# An antibody Fv against a mercury transporter

The target is a mercury transporter from an Oscillospiraceae bacterium: MKKEIKIDGMHCEHCAASVEKALSSLEGVKKVKVKLQKGIAKLDGEVSDEAIRSAVAEAGFTVTGIE

The starting Fv, numbered sequentially along each chain: VH: EVKLVESGGDLVKPGGSLKLSCAASGFTFSSYAMSWVRQTPDKRLEWVATIDEDDDEKYYPDSVKGRFTISRDNAKNTLYLQMSSLKSEDTAMYYCARLDVSDYTAMDYWGQGTTVTVSS VL: DIELTQSPSSLTVTAGEKVTMSCKSSQSLLFSLDGKNYLTWYQQKPGQPPKLLIYWASTRYSGVPDRFTGSGSGRDFTLTISSVQAEDLAVYYCQNTLSRPRTFGAGTKLELK

Here is the predicted structure of the unmutated complex.
Amino acid sequence: MKKEIKIDGMHCEHCAASVEKALSSLEGVKKVKVKLQKGIAKLDGEVSDEAIRSAVAEAGFTVTGIE
Amino acid sequence: EVKLVESGGDLVKPGGSLKLSCAASGFTFSSYAMSWVRQTPDKRLEWVATIDEDDDEKYYPDSVKGRFTISRDNAKNTLYLQMSSLKSEDTAMYYCARLDVSDYTAMDYWGQGTTVTVSS
Amino acid sequence: DIELTQSPSSLTVTAGEKVTMSCKSSQSLLFSLDGKNYLTWYQQKPGQPPKLLIYWASTRYSGVPDRFTGSGSGRDFTLTISSVQAEDLAVYYCQNTLSRPRTFGAGTKLELK
């Protein structure tokens, strides 16, 4: 299952690294790649949208869309 | 053992072009962001380019933006630097470097370098 | 761009002495969200590429001897070698790893008497 997560507030490489770490720690996630210039994260795995939103929020950023 | 081997350095005239290669072995190349860093004759170090784990997001300082292109071929475990519109200021030893997975901005392994000389 | 000023430009010491060198940043290198200072130290021995020594201002990279200590925060950083050995003859560079461009200091050259 592949998802594209739109994230607001990632303005630096260390912001992107924080989000990538948070999403990679979720149970059911196989792979995460944050694309800083695009403001998205690409996620492969079986993870609920609620878990994604909570993990990104805890890292200090806001999910604005999940596709 | 992690190894990075640069090649393709040469003597070129101002305005010329050159493509550098960096052959990687001893680690999963596709899991690491990579950089080019140059050392000028006065021994100053200058960051030149960074590419993420894919051949996708690329970063450059203003001094080379629009003239240099970083790329990678993960199937061949090779990093590239395409240089164009070369200037005398581009004369340097060019290193490729691997970015650490913990702090993906620190460069934990460097190659031996390849020398580029831009001279009329 | 963030400027890094390293001092002194060179040091000459006797083996076994303690040495201290400075790296001062024009802007804070503290990243507020993780509380880490993104200041990196490299060692470059003659005829070799740089090697990673310390990241996050004070974390030794794997295999780096305990005699190397990084310290400081914000704008002011120090590299200390508690007892200099012959193999420590090198130029030491600090680097801004907080933001782009990833600027380096001009280096401190360590020589032995």
């Amino acid at each position: 299952m592949k998802k594209e997560i739109k994230i607001d507030g990632m303005h630096c490489e260390h912001c992107a690294a924080s989000v990538e770490k948070a999403l990679s720690s979720l149970e059911g996630v196989k792979k995460v790649k944050v694309k800083l210039q695009k403001g998205i994260a690409k996620l492969d795995g079986e993870v609920s949208d609620e878990a994604i939103r909570s993990a990104v929020a805890e890292a200090g950023f806001t999910v604005t869309g999940i596709e | 053992e992690v190894k990075l081997v640069e090649s393709g350095g040469d003597l070129v005239k101002p305005g010329g072009s050159l493509k550098l290669s960096c052959a990687a072995s001893g680690f999963t190349f596709s899991s690491y962001a990579m950089s080019w860093v140059r050392q000028t004759p006065d021994k100053r170090l200058e960051w030149v380019a960074t590419i993420d784990e894919d051949d996708d997001e690329k970063y450059y300082p203003d001094s080379v933006k629009g003239r240099f292109t970083i790329s990678r071929d993960n199937a061949k475990n090779t990093l590239y630097l395409q240089m164009s519109s070369l200037k005398s200021e581009d004369t340097a030893m060019y290193y490729c470097a691997r970015l650490d997975v913990s702090d993906y901005t620190a460069m934990d392994y460097w190659g031996q370098g390849t020398t580029v000389t831009v001279s009329s | 761009d963030i400027e890094l000023t390293q001092s002194p430009s060179s040091l000459t010491v006797t083996a076994g002495e303690k040495v201290t060198m400075s790296c001062k940043s024009s802007q804070s290198l503290l990243f507020s969200l993780d509380g880490k200072n993104y200041l990196t130290w490299y060692q470059q021995k003659p005829g070799q590429p740089p090697k990673l020594l310390i990241y996050w201002a004070s974390t030794r990279y794997s295999g780096v001897p305990d005699r190397f200590t990084g310290s400081g925060s914000g704008r002011d950083f120090t590299l200390t070698i508690s007892s200099v050995q012959a193999e420590d003859l090198a130029v030491y560079y600090c680097q801004n790893t907080l933001s782009r461009p990833r600027t380096f200091g001009a280096g401190t050259k360590l020589e032995l008497k």

All structures and outcomes here are computed predictions, not measurements.

## CDR-L1 and the heavy-chain loops

Trial 1 is light F31W in CDR-L1, where the phenylalanine packs against target C12, H14 and C15. Per the model, it probably lowers affinity. No reliable binding pose emerges, and the larger indole may fit this patch poorly.

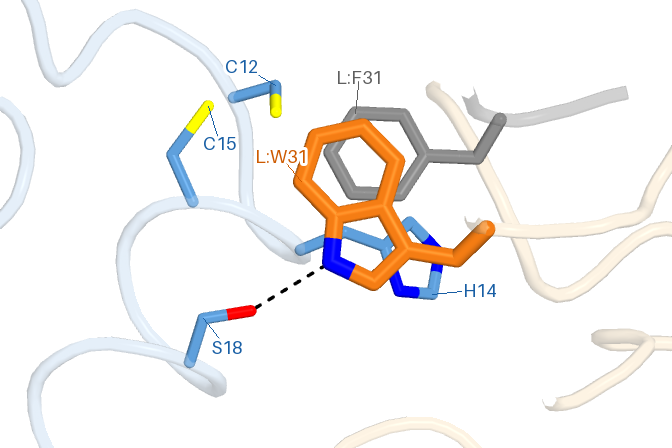
Light F31W near target C12, H14, C15 and S18, with the old side chain gray, the new one orange and target residues blue. Only one of the repeated predictions is pictured each time, with dashes for its possible hydrogen bonds; the discussion ignores those that don't recur across predictions.

Trial 2 is heavy E53W + T105L. Heavy E53 (CDR-H2) forms a salt bridge with target K33, and heavy T105 (CDR-H3) rests against target H14. My read of the prediction: probably a large loss in affinity. The complex becomes uncertain. Lost charge pairing or added bulk could be responsible, but the mutations cannot be separated.

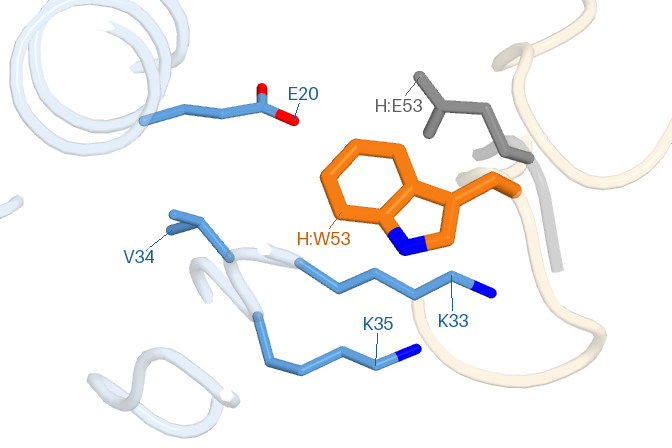
Heavy E53W near target E20, K33, V34 and K35.

Trial 3 is heavy D52Y + T105D. Heavy D52 (CDR-H2) lies against target K33 and pairs with both K33 and K35, while heavy T105 touches target H14. Predicted affinity afterward: sharply reduced. Neither new residue can be placed with confidence. Losing the aspartate between two lysines is a plausible cause, though heavy T105D may contribute.

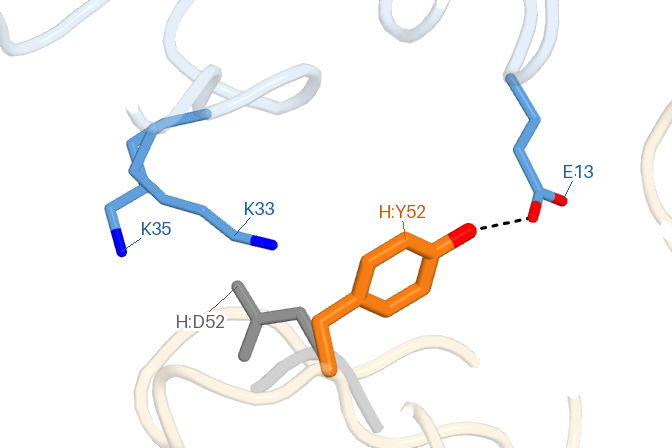
Heavy D52Y near target E13, K33 and K35.

Trial 4 replaces the same lysine-pairing aspartate on its own, with heavy D52W. The binder may well bind much less avidly, the model suggests. The pose is again unresolved. A bulky neutral ring likely cannot replace a compact carboxylate here.

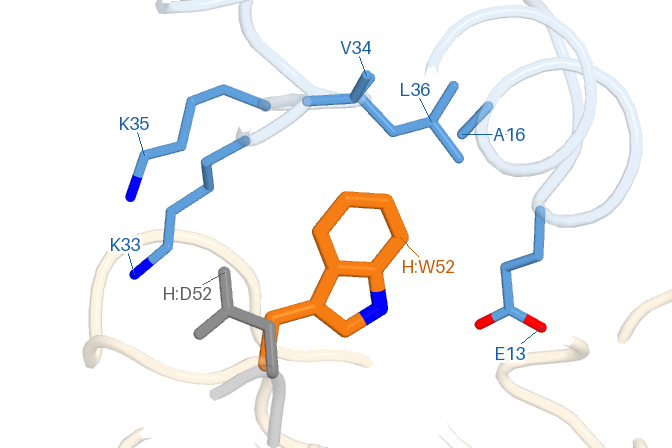
Heavy D52W near target E13, K33, K35 and L36.

## Around target E13 and Q37

Trial 5 is light R100Y in CDR-L3, where the arginine packs against target E13 and forms a salt bridge with it. Per the model, affinity probably stays about level. Tyrosine keeps the packing without the charge, suggesting that this salt bridge is dispensable. The parent sequence stays.

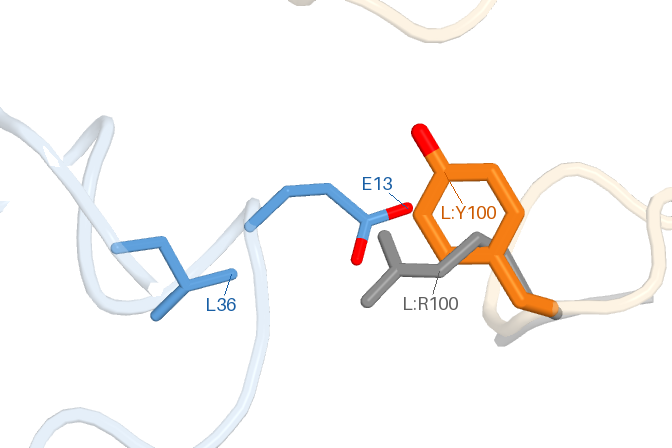
Light R100Y near target E13 and L36.

Trial 6 is heavy D52L + light F31H, replacing the partner of target K33 and K35 and the ring against target C12, H14 and C15. I read the prediction as a probable steep drop in affinity. No dependable pose is found. Removing the aspartate could be enough to explain this, so the histidine's effect is unknown.

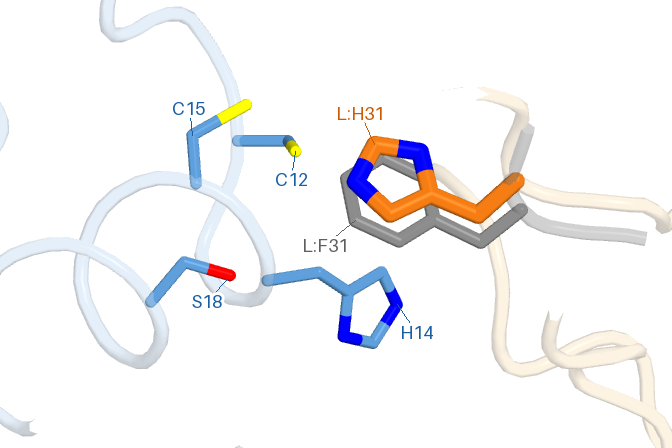
Light F31H near target C12, H14, C15 and S18.

Trial 7 is heavy E57R + light R102Y. Heavy E57 (CDR-H2) lies along target K35, L36 and Q37 and hydrogen-bonds to the backbone of L36, Q37 and K38. Light R102 (CDR-L3) pairs with target E13. Modelled affinity after the pair: reduced. The binding mode is unclear. Arginine at heavy 57 cannot accept backbone hydrogen bonds and brings positive charge toward lysines, but this trial cannot assign blame.

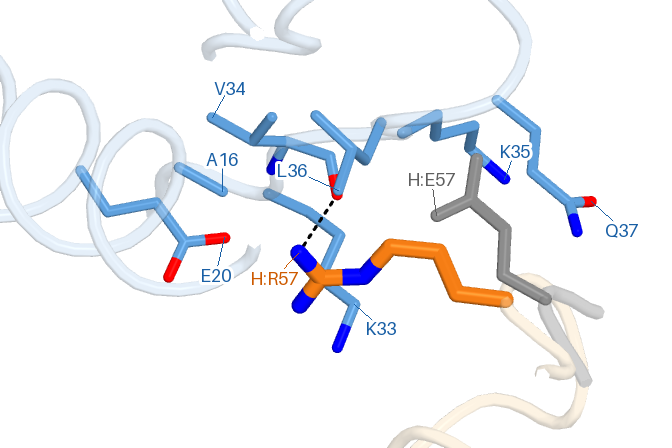
Heavy E57R near target K33, K35, L36 and Q37.

Trial 8 is heavy K58R in CDR-H2, where the lysine's backbone hydrogen-bonds to target Q37. With it, the binder may well bind less avidly, according to the prediction. The pose is uncertain. Arginine retains both charge and backbone, so the contacts do not explain the loss.

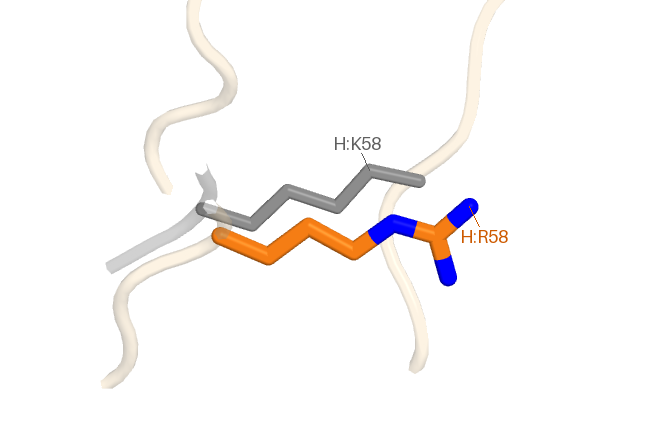
Heavy K58R, with no target residue close enough to be drawn.

Trial 9 is light R102Y alone, replacing a salt-bridge partner of target E13. Per the model, it probably boosts affinity. Tyrosine hydrogen-bonds to E13, and heavy Y104 gains a hydrogen bond to target E20. A neutral donor may suffice because light R100 still supplies charge. This also points to heavy E57R as the liability in trial 7. Light R102Y joins the parent sequence.

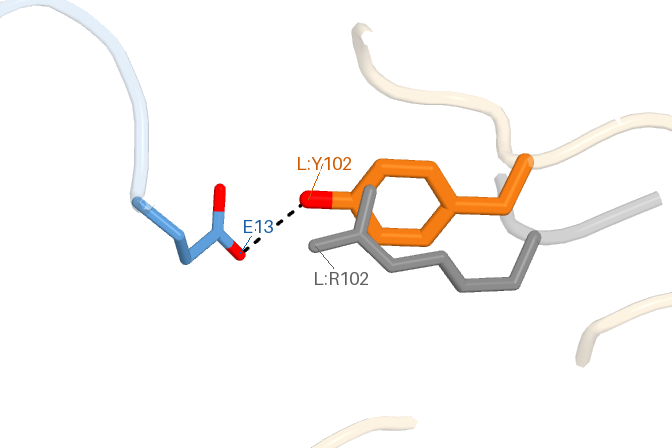
Light R102Y near target E13.

## The loops facing the helix at target H14

Trial 10 tries light F31W on the new parent sequence, where the phenylalanine still touches target C12, H14 and C15. My read of the model: probably a loss in affinity. Tryptophan reaches the same residues, so its extra bulk apparently gains nothing and may strain the fit.

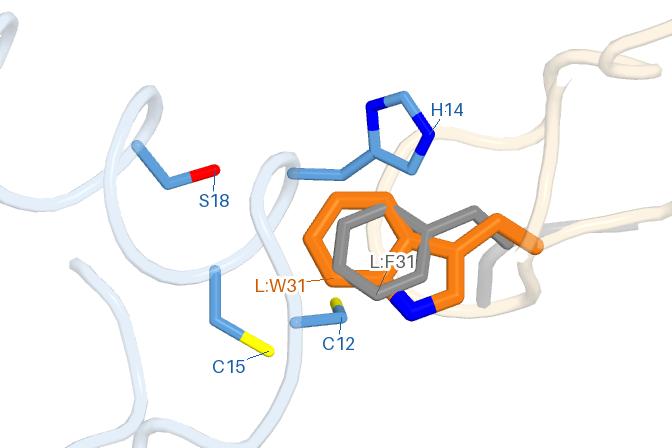
Light F31W near target C12, H14, C15 and S18.

Trial 11 is heavy T105R, replacing the threonine against target H14. Computed affinity after the mutation: reduced. Arginine packs on target E13 and H14, but heavy Y104 loses its hydrogen bond to target E20. The long side chain may shift CDR-H3.

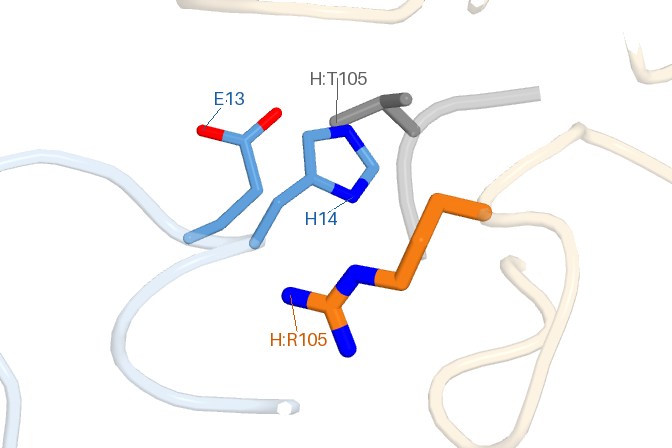
Heavy T105R near target E13 and H14.

Trial 12 is light F31W + Y38F, both in CDR-L1. Light F31 covers target C12, H14 and C15, and light Y38 also touches H14. With both, the model suggests, the binder may well hold the target less tightly. Both new rings keep those contacts. Tryptophan is the likelier cause, since it is unfavorable alone.

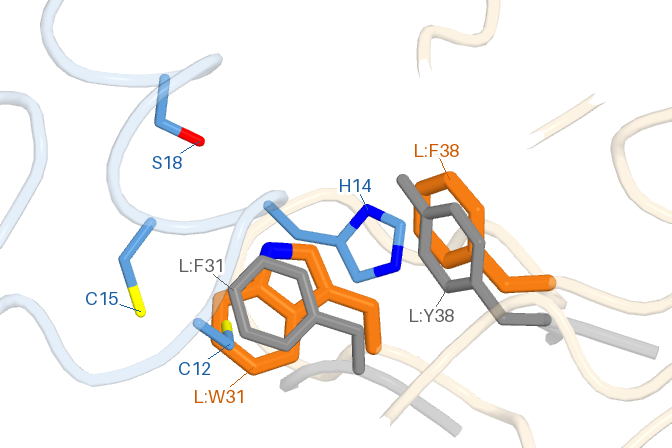
Light F31W + Y38F near target C12, H14, C15 and S18.

Trial 13 is light R100K, at the remaining salt bridge to target E13. Per the model, it probably makes little difference to affinity. Lysine preserves the bridge, in keeping with a tolerant position. The parent sequence keeps arginine.

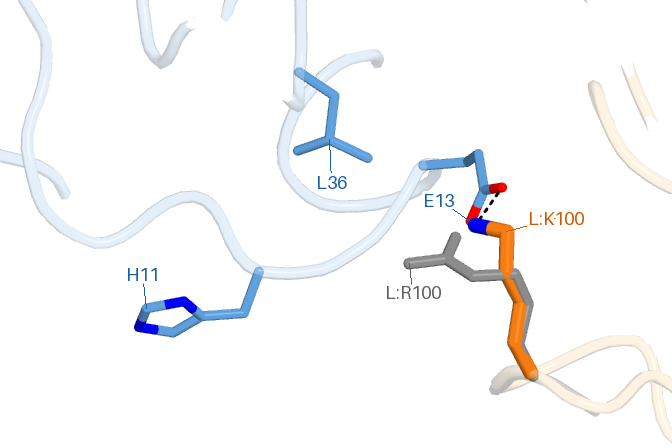
Light R100K near target H11, E13 and L36.

Trial 14 is heavy Y104K + light Y38F. Heavy Y104 (CDR-H3) packs on target A17 and hydrogen-bonds to E20, while light Y38 sits against target H14. My reading of the prediction: probably a gain in affinity. Lysine forms a salt bridge with E20, and phenylalanine keeps the H14 contact. Charge pairing or shedding an unneeded hydroxyl could help, but neither mutation is tested alone. Both enter the parent sequence.

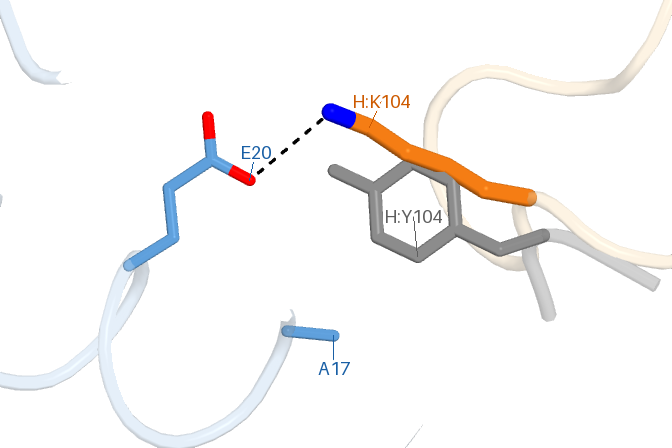
Heavy Y104K near target A17 and E20.

Trial 15 is light L98M in CDR-L3, where leucine reaches target H14 only through a backbone hydrogen bond. Expected affinity afterward: improved. Methionine keeps that bond and adds packing on H14, perhaps because its flexible chain can settle against the ring. The gain comes despite losing the heavy K104 bridge to target E20 and the light F31 contact with target C12. Light L98M is carried forward.

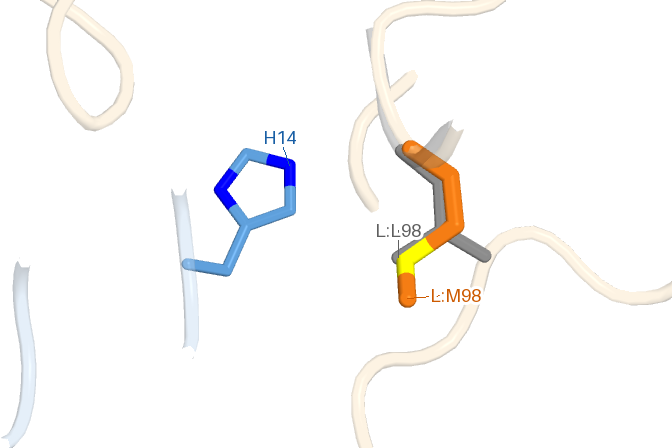
Light L98M near target H14.

## Near the target's lysines

Trial 16 is heavy D52P, at an aspartate now paired with target K35. With proline, the binder may well bind far less avidly, by the model's estimate. The new residue only grazes target K33. Like every replacement tried here, it removes the negative charge, and it may also distort the loop.

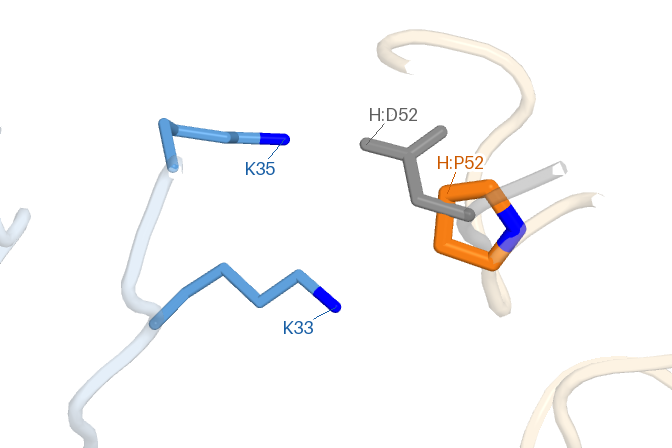
Heavy D52P near target K33 and K35.

Trial 17 is light K36L in CDR-L1, where the lysine sits near the like-charged target K21. Per the model, affinity probably remains much the same. Leucine makes no consistent target contact, suggesting that any repulsion costs little. The mutation is not kept.

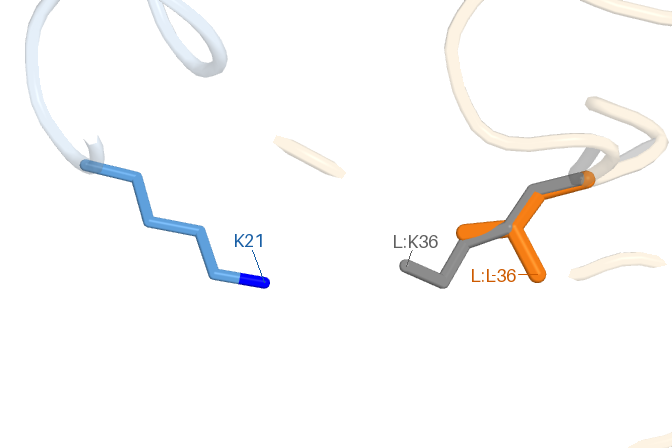
Light K36L near target K21.

## What the target wants

The best design carries heavy Y104K and light Y38F + L98M + R102Y. It has a confidently modelled interface and is predicted to bind far better than the start.

Its sequence: VH: EVKLVESGGDLVKPGGSLKLSCAASGFTFSSYAMSWVRQTPDKRLEWVATIDEDDDEKYYPDSVKGRFTISRDNAKNTLYLQMSSLKSEDTAMYYCARLDVSDKTAMDYWGQGTTVTVSS VL: DIELTQSPSSLTVTAGEKVTMSCKSSQSLLFSLDGKNFLTWYQQKPGQPPKLLIYWASTRYSGVPDRFTGSGSGRDFTLTISSVQAEDLAVYYCQNTMSRPYTFGAGTKLELK

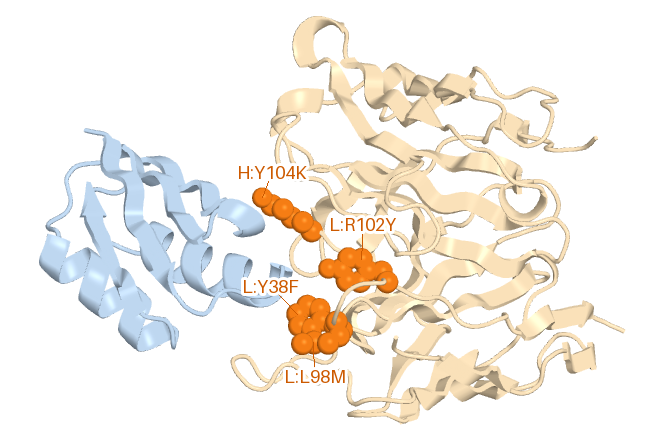
The final complex, with the target pale blue, the binder pale orange and side chains that differ from the start as orange spheres.

The predictions favor an acidic CDR-H2 facing target K33, K35 and K38. Heavy D52 has the clearest support, heavy E53, D54 and D56 add salt bridges, and heavy E57 grips the backbone from target L36 to K38. Heavy K58 and Y59 meet target Q37.

Around target H14, they favor close packing by moderately sized side chains: light F31, F38 and M98, with heavy D103 and T105. Light T97 and M98 add backbone hydrogen bonds, and light L33 touches target F61. At target E13, tyrosine is preferred to arginine at light 102, while light 100 tolerated lysine and, in the starting design, tyrosine. Heavy K104 is supported only alongside light F38, and its salt bridge does not persist.

The predictions argue against replacing heavy D52, against tryptophan at light 31, and against arginine at heavy 58, heavy 105 and probably heavy 57.